# Antibody Fv variants against sulfur carrier protein ThiS

The target was sulfur carrier protein ThiS from Parapedobacter: MEITINQQTVSVNQGISLAAVLSDYGVQEPKGVAVAVNETVVPQKHWHAALLQPNDRLTIIKAAQGG

The starting Fv, with its heavy and light chains each numbered sequentially, was: VH: QVQLVQSGAEVKKPGASVKVSCKASGYTFTDSYIHWVRQAPGQGLEWMGYIHPKTDYTNYHQNFKDRVTMTRDTSISTAYMELSRLRSDDTAVYYCAREDLSGKQTFAKDPWGQGTTVTVSS VL: DIVMSQSPSSLSASVGDRVTITCKSSQSLTVVFFNLNYLAWYQQKPGKSPKLLIYWGSTRESGVPDRFSGSGSGTDFTLTISSLQPEDFATYYCQQTWGGDTFGQGTKLEIK

Predicted starting complex, target first:
């Protein structure tokens, strides 16, 4: 299936989790990372439970948290 | 109206297991996470974990990971929490609580079930 | 785990008083992307389940009186009750909603 990550189209397995996509995108450490799917934030606690659908739009922001 | 109704009070001996049910109504059960939170007498709230009913994914707090199993039956909109190898300090009220996914994403718990008292004594 | 610390553990107050309860987290709960705070407040009366008061740090849940307000950002958050009513004597909990949900230890608010 196709999704977009930061406005780039990528091909991924059907039913892939958000956590798996983030890992493939190079997010190995969750601290300071925020992600939205179709403009809705997914908190870190739910990354493994959130399954992506065809044409989902992901926005990944690194260094998103401040102190 | 959105409602979570839990099974009745349980009395158990140390070493036994308990399984608490939580029946949801008034919303689409699979459009939520069901959290489990317990409260020992006179103590605060302790988060145990959640289940995602749509996918059967579970996320357990480290303190419970080796003793807790969370399951669900989507055909009857019911979540379950089973705690094994009970000891006296597991005496508590056990709550289920919904985190809604269908509308405004608050990430908070609303509503809560009425609670299930589990007493562990010899 | 993100550790949540509440203060005070208990307080006594009179009807009509303004009270303030604080909650501190071990890491920032402000995610810059939406400029929102991943913190909730709950009220629990004896023998009852908790009730959601505030989410996103400062937004009141539907049906919650406007005397309840939440404020703060980063690691420091405050629940304020501007004029205590008899029904407000309860225990209050903060909760982080970002990573693995943890609660503060609670603040018991008592008459007098």
């Amino acid at each position: 299936m196709e999704i977009t990550i930061n406005q780039q189209t990528v091909s991924v397995n059907q039913g892939i989790s958000l956590a798996a996509v983030l890992s493939d995108y190079g997010v190995q450490e969750p601290k300071g990372v925020a992600v939205a799917v179709n403009e809705t934030v997914v908190p870190q606690k739910h990354w493994h439970a959130a399954l992506l659908q065809p044409n989902d739009r992901l926005t990944i922001i690194k260094a998103a948290q401040g102190g | 109206q959105v409602q979570l109704v839990q099974s009745g009070a349980e009395v158990k001996k140390p070493g036994a297991s308990v399984k608490v049910s939580c029946k949801a109504s008034g919303y689409t059960f699979t459009d939520s996470y069901i959290h489990w939170v317990r409260q020992a007498p006179g103590q605060g709230l302790e988060w145990m974990g959640y289940i995602h009913p749509k996918t059967d994914y579970t996320n357990y707090h480290q303190n419970f990971k080796d003793r807790v199993t969370m399951t669900r039956d989507t055909s009857i909109s019911t979540a379950y929490m089973e705690l094994s190898r009970l000891r006296s300090d597991d005496t508590a009220v056990y709550y289920c609580a919904r985190e809604d996914l269908s509308g405004k994403q608050t990430f908070a718990k609303d509503p809560w079930g009425q609670g299930t008292t589990v007493t562990v004594s010899s | 785990d993100i550790v949540m610390s509440q203060s005070p553990s208990s307080l006594s107050a009179s009807v009509g008083d303004r009270v303030t309860i604080t909650c501190k987290s071990s890491q920032s709960l402000t995610v810059v992307f939406f400029n929102l705070n991943y913190l909730a407040w709950y009220q629990q009366k004896p023998g009852k389940s908790p009730k959601l008061l505030i989410y996103w740090g400062s937004t009141r849940e539907s049906g919650v009186p406007d005397r309840f307000s939440g404020s703060g950002s980063g690691t420091d958050f405050t629940l304020t009750i501007s004029s205590l009513q008899p029904e407000d004597f309860a225990t209050y909990y903060c909760q982080q909603t970002w990573g693995g949900d943890t609660f503060g230890q609670g603040t018991k608010l008592e008459i007098k």

All structures and outcomes described here came from computation, and none was measured in an experiment.

## Histidine in place of heavy-chain Glu99

The modelled interface deteriorated with this histidine. Glu99, in CDR-H3, had formed a salt bridge with target Lys45 and a hydrogen bond to target His46. The candidate could not be placed reliably, but a mostly neutral histidine was probably a poor partner for the positively charged lysine.

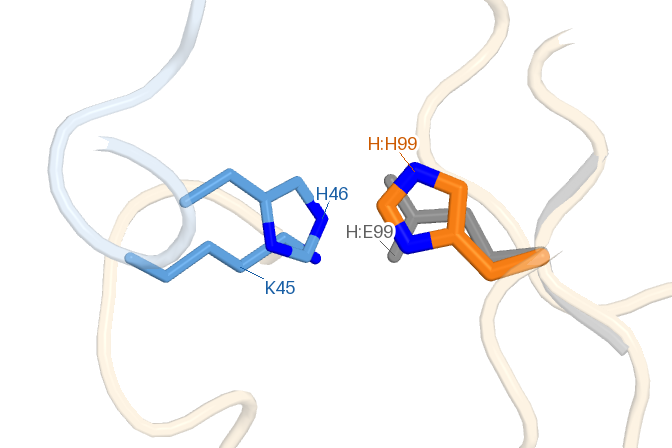
Histidine (orange) in place of heavy-chain Glu99 (gray), overlaid on the earlier pose beside target Lys45 and His46 (blue). The close-ups each come from a single predicted structure, whose polar contacts are dashed; a bond that most other predictions lack is treated as absent in the text.

## Proline in place of heavy-chain Tyr50, serine in place of light-chain Thr30

Together these changes worsened the modelled interface and left the pose uncertain. Tyr50, in CDR-H2, had lain against target Lys45 and His46, hydrogen-bonding to both, whereas Thr30 had only grazed target Gln65 and Gly66. Losing the tyrosine seemed the likelier cause, although the changes were not separated.

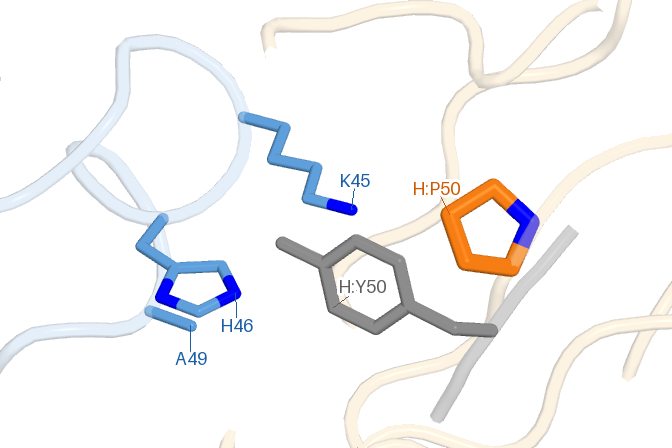
Proline in place of heavy-chain Tyr50, with target Lys45, His46 and Ala49.

## Lysine in place of heavy-chain Tyr50

With lysine here, the modelled interface deteriorated sharply. No dependable pose emerged. Presumably the tyrosine's packing and hydrogen bonds were missed, and a positive charge beside target Lys45 may have added repulsion.

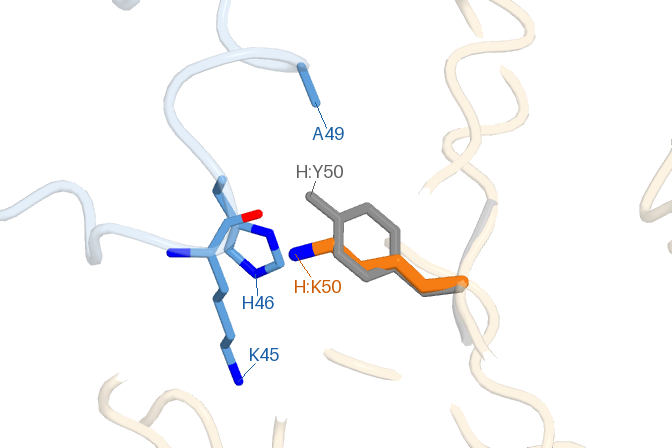
Lysine in place of heavy-chain Tyr50, overlaid on the earlier pose with target Lys45, His46 and Ala49.

## Tyrosine in place of heavy-chain Thr55, leucine in place of light-chain Val32

This pair made the modelled interface much worse. Thr55 had rested on target Leu51, and Val32 had shared a backbone hydrogen bond with target Ala64. Either larger side chain could have crowded its site, but the pose was too uncertain to tell.

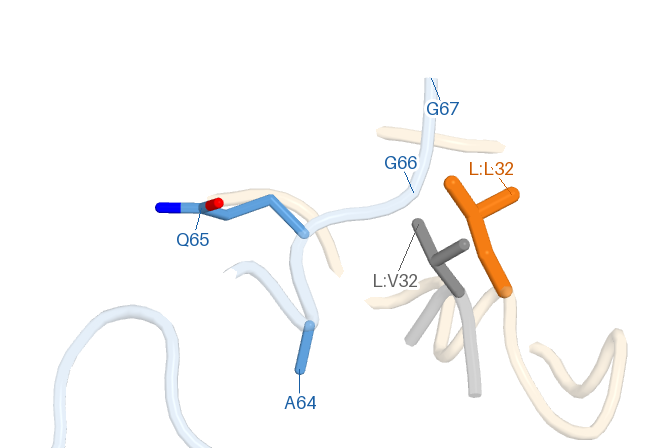
Leucine in place of light-chain Val32, with target Ala64 through Gly67.

## Phenylalanine in place of light-chain Tyr38

The modelled interface improved greatly, and this candidate became the running best. Tyr38, in CDR-L1, had scarcely reached target Val41. Phenylalanine packed against both Val41 and Pro43 of the target, and light-chain Leu36 also gained contact with that valine. Removing the hydroxyl probably let the ring settle on this nonpolar patch without burying a polar group.

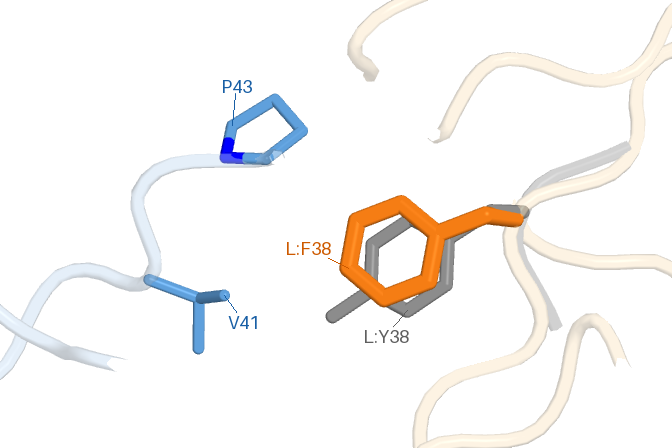
Phenylalanine in place of light-chain Tyr38, with target Val41 and Pro43.

## Arginine in place of heavy-chain Tyr50, glutamine in place of light-chain Asp101

A large deterioration of the modelled interface followed. Tyr50 had hydrogen-bonded to the backbone of target Lys45, while Asp101 had paired with its charge. The candidate had no trustworthy pose, but adding a base and removing an acid plausibly made the site less welcoming to that lysine.

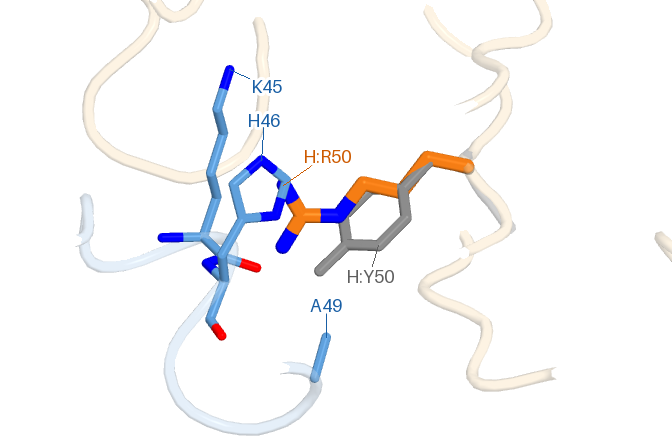
Arginine in place of heavy-chain Tyr50, overlaid on the earlier pose with target Lys45, His46 and Ala49.

## Leucine in place of heavy-chain His52, alanine in place of light-chain Gly99

These changes improved the modelled interface, and both were carried forward. Leucine, like histidine, only brushed target Ala49. In CDR-L3, alanine packed against target Gln44, where glycine had merely skimmed target Lys45. Heavy-chain Tyr33 and Thr55 lost their packing on target Ala49 and Leu51, respectively. The added methyl may have helped, but neither change was tested alone.

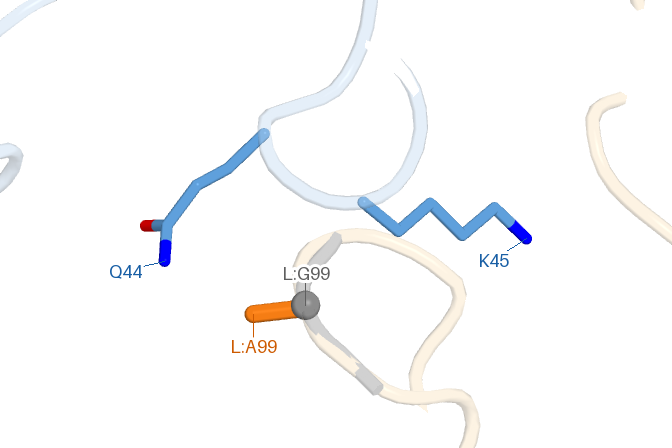
Alanine in place of light-chain Gly99, with target Gln44 and Lys45.

## Leucine in place of light-chain Phe33, isoleucine in place of light-chain Leu36

The modelled interface held level, so the running best stayed. Leucine preserved the contact with target Ile61, while isoleucine largely withdrew from target Val41. Hydrogen bonds gained between CDR-L1 and the backbone of target Ala64 and Gly66 brought no net benefit.

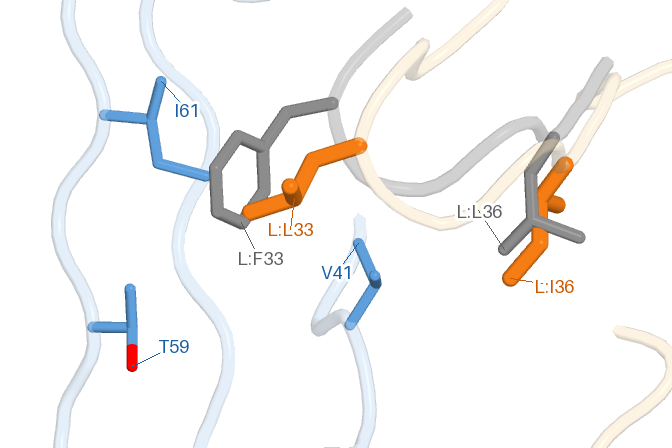
Leucine and isoleucine in place of light-chain Phe33 and Leu36, with target Val41, Thr59 and Ile61.

## Valine in place of light-chain Thr97

Valine left the modelled interface essentially unchanged and was not kept. Both residues hydrogen-bonded to target Lys45 through their own backbone, which suggested that the threonine hydroxyl was dispensable.

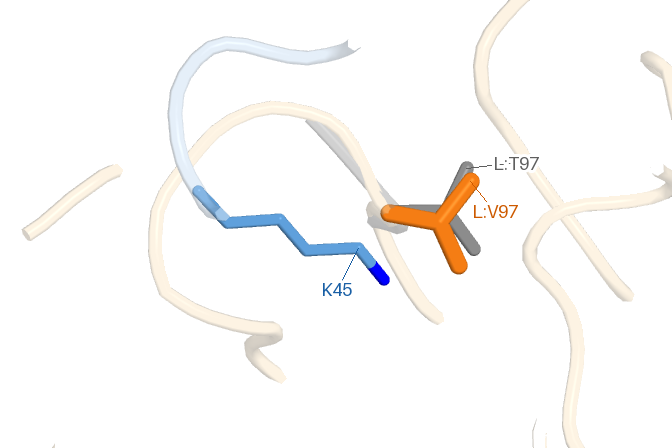
Valine in place of light-chain Thr97, with target Lys45.

## Histidine in place of heavy-chain Tyr33, isoleucine in place of light-chain Trp98

Here the modelled interface deteriorated severely, with no reliable pose. Tyr33 had leaned on target His46. Trp98 had covered target Ala34, Pro43 and Gln44 and hydrogen-bonded to target Gln44 and Lys45. Isoleucine probably could not span the same surface as the broad indole, though the histidine may have shared the blame.

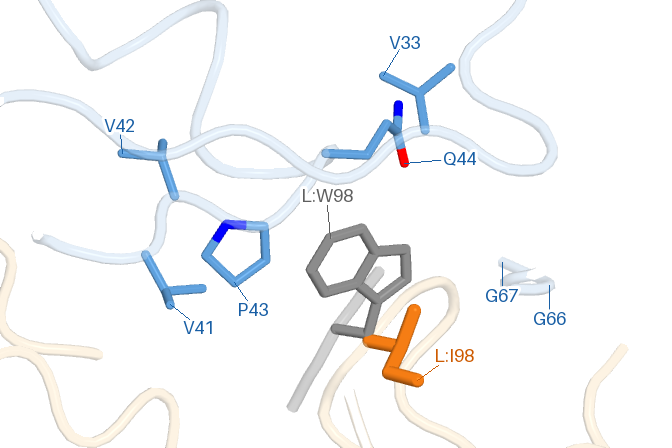
Isoleucine in place of light-chain Trp98, with target residues including Val41, Pro43 and Gln44.

## Tryptophan in place of heavy-chain Tyr50, glycine in place of heavy-chain Leu52

This candidate's modelled interface was far poorer than that of the running best. Tryptophan still packed against target His46 and Ala49 but lacked the tyrosine's hydrogen bonds to the target's Lys45 backbone and His46. Position 52 remained marginal to target Ala49. An aromatic ring alone thus seemed insufficient at position 50, although glycine might also have loosened the loop.

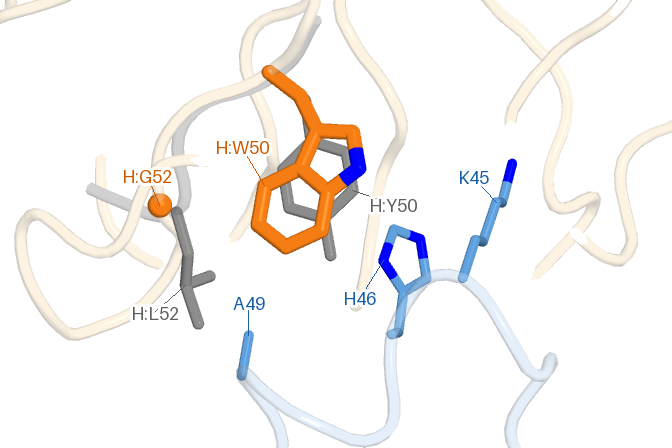
Tryptophan and glycine in place of heavy-chain Tyr50 and Leu52, with target Lys45, His46 and Ala49.

## Aspartate in place of light-chain Phe33, valine in place of light-chain Thr97

The pair made little difference to the modelled interface and was set aside. Even aspartate maintained contact with target Ile61, and valine again retained the backbone bond to target Lys45. Light-chain Trp98 gained packing on target Val41 but lost a hydrogen bond to target Gln44.

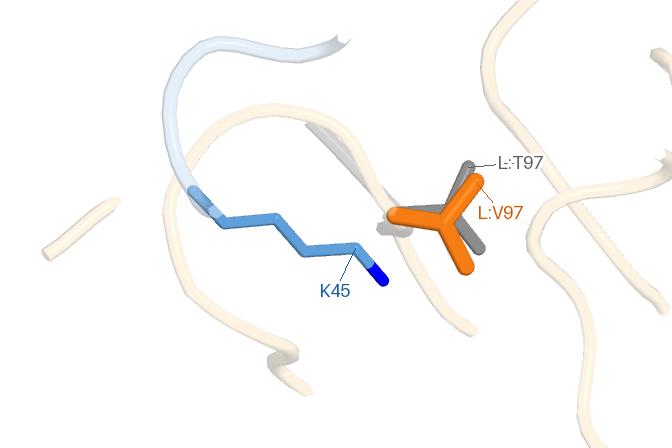
Valine in place of light-chain Thr97, beside target Lys45.

## Tyrosine in place of heavy-chain Phe107, aspartate in place of light-chain Gly100

The modelled interface improved, and both changes entered the running best. In CDR-H3, tyrosine kept the packing on target Pro43 and gave up a backbone bond to target Lys45, but now lay against target Val41 and hydrogen-bonded to its backbone. Aspartate, like glycine, hardly touched target Lys45, though its charge may have helped from a distance. Light-chain Ala99 and Asp101 lost packing on target Gln44 and Lys45, respectively. The new hydroxyl offered a plausible explanation, but its contribution was not isolated.

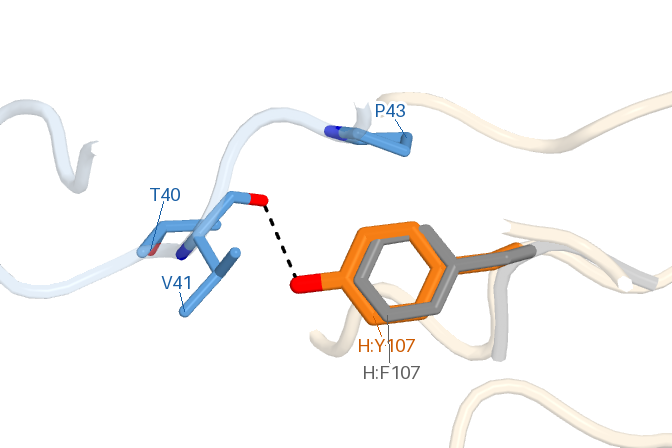
Tyrosine in place of heavy-chain Phe107, with target Thr40, Val41 and Pro43.

## Tyrosine in place of heavy-chain Glu99, tryptophan in place of light-chain Thr97

With these two aromatics, the modelled interface deteriorated markedly. Tyrosine packed against target Lys45 and hydrogen-bonded to it, but the salt bridge was gone, as were the hydrogen bonds from heavy-chain positions 99 and 50 to target His46. Tryptophan kept the backbone bond to target Lys45. Contacts gained elsewhere apparently could not offset the lost charge, the added bulk, or both.

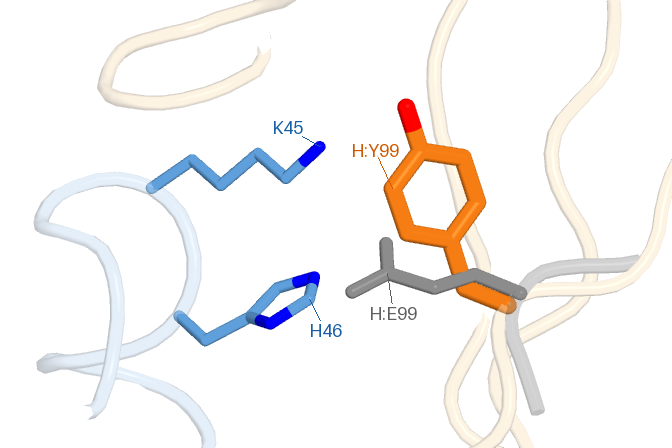
Tyrosine in place of heavy-chain Glu99, with target Lys45 and His46.

## Leucine in place of heavy-chain Thr55, tryptophan in place of light-chain Ala99

The modelled interface was about as good as before, and neither change was kept. Leucine and tryptophan turned glancing contacts into packing on target Leu51 and Gln44, respectively. However, heavy-chain Tyr50 lost target Ala49 and light-chain Phe38 lost target Pro43, perhaps cancelling the gains.

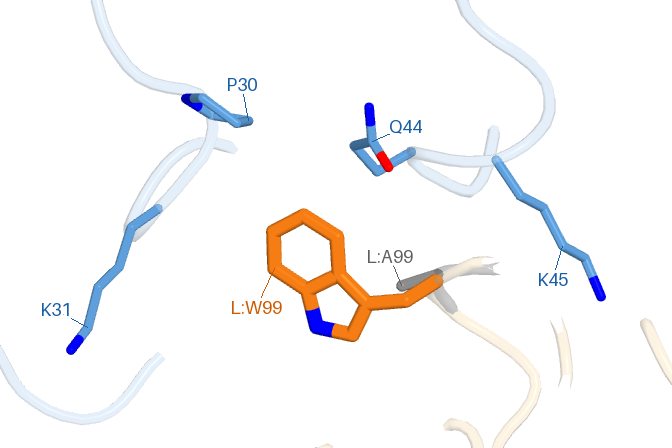
Tryptophan in place of light-chain Ala99, with target Pro30, Lys31, Gln44 and Lys45.

## Tyrosine in place of light-chain Phe34

Adding this hydroxyl had no appreciable effect on the modelled interface, and the running best stood. The ring stayed on target Ala36 and Val41, exchanged target Thr59 for Ile61, and gained a hydrogen bond to target Glu39. That bond may only have repaid the cost of displacing water.

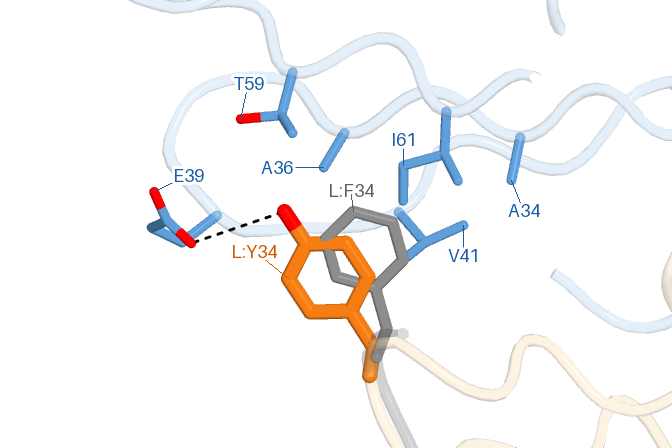
Tyrosine in place of light-chain Phe34, with target residues including Ala36, Glu39, Val41 and Ile61.

## Isoleucine in place of heavy-chain Gln105, alanine in place of light-chain Phe33

The modelled interface remained much the same, and the pair was not adopted. Isoleucine rested on target Thr40 as glutamine had. Alanine nearly lost contact with target Ile61, suggesting that the ring at position 33 contributed little.

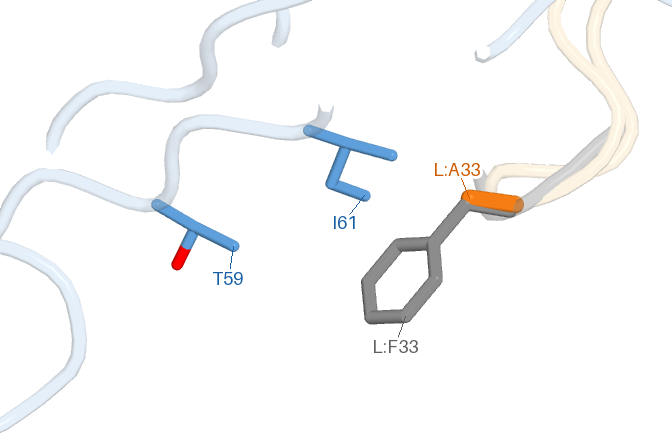
Alanine in place of light-chain Phe33, with target Thr59 and Ile61.

## The final design and what the predictions favored

The best candidate overall combined heavy-chain Leu52 and Tyr107 with light-chain Phe38, Ala99 and Asp100, and its confidently modelled interface was greatly improved over the start.

Its sequence was: VH: QVQLVQSGAEVKKPGASVKVSCKASGYTFTDSYIHWVRQAPGQGLEWMGYILPKTDYTNYHQNFKDRVTMTRDTSISTAYMELSRLRSDDTAVYYCAREDLSGKQTYAKDPWGQGTTVTVSS VL: DIVMSQSPSSLSASVGDRVTITCKSSQSLTVVFFNLNFLAWYQQKPGKSPKLLIYWGSTRESGVPDRFSGSGSGTDFTLTISSLQPEDFATYYCQQTWADDTFGQGTKLEIK

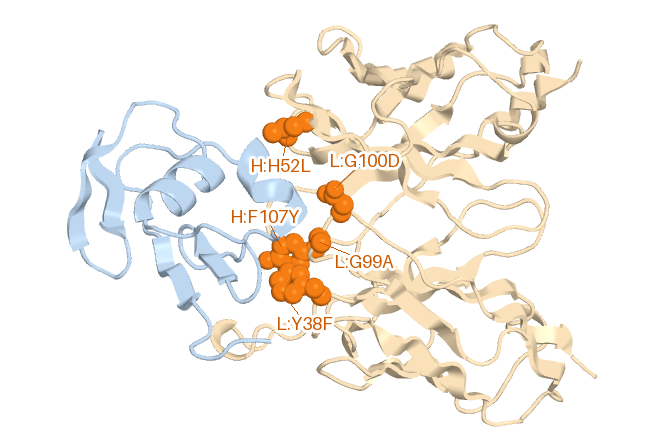
The final complex, with the target pale blue, the binder pale orange and side chains differing from the start as orange spheres.

The predictions favored a binder built around target Val41 through His46. Target Lys45 was best served by acids at heavy-chain 99 and light-chain 101, and target His46 by heavy-chain Tyr33 and Tyr50, the latter supplying both packing and hydrogen bonds. The nonpolar patch at target Val41 and Pro43 suited light-chain Phe38 and Trp98 together with heavy-chain Tyr107. Of the retained changes, only Phe38 was shown to improve the model by itself.

The models argued against replacing heavy-chain Tyr50, removing acids or adding positive charge near target Lys45, and leaving a hydroxyl on the light-chain 38 ring. Paired changes also cautioned against shrinking light-chain Trp98 with heavy-chain Tyr33, or enlarging light-chain Val32 with heavy-chain Thr55. Light-chain 33 tolerated very different side chains, and extra contacts at the rim did little for predicted binding.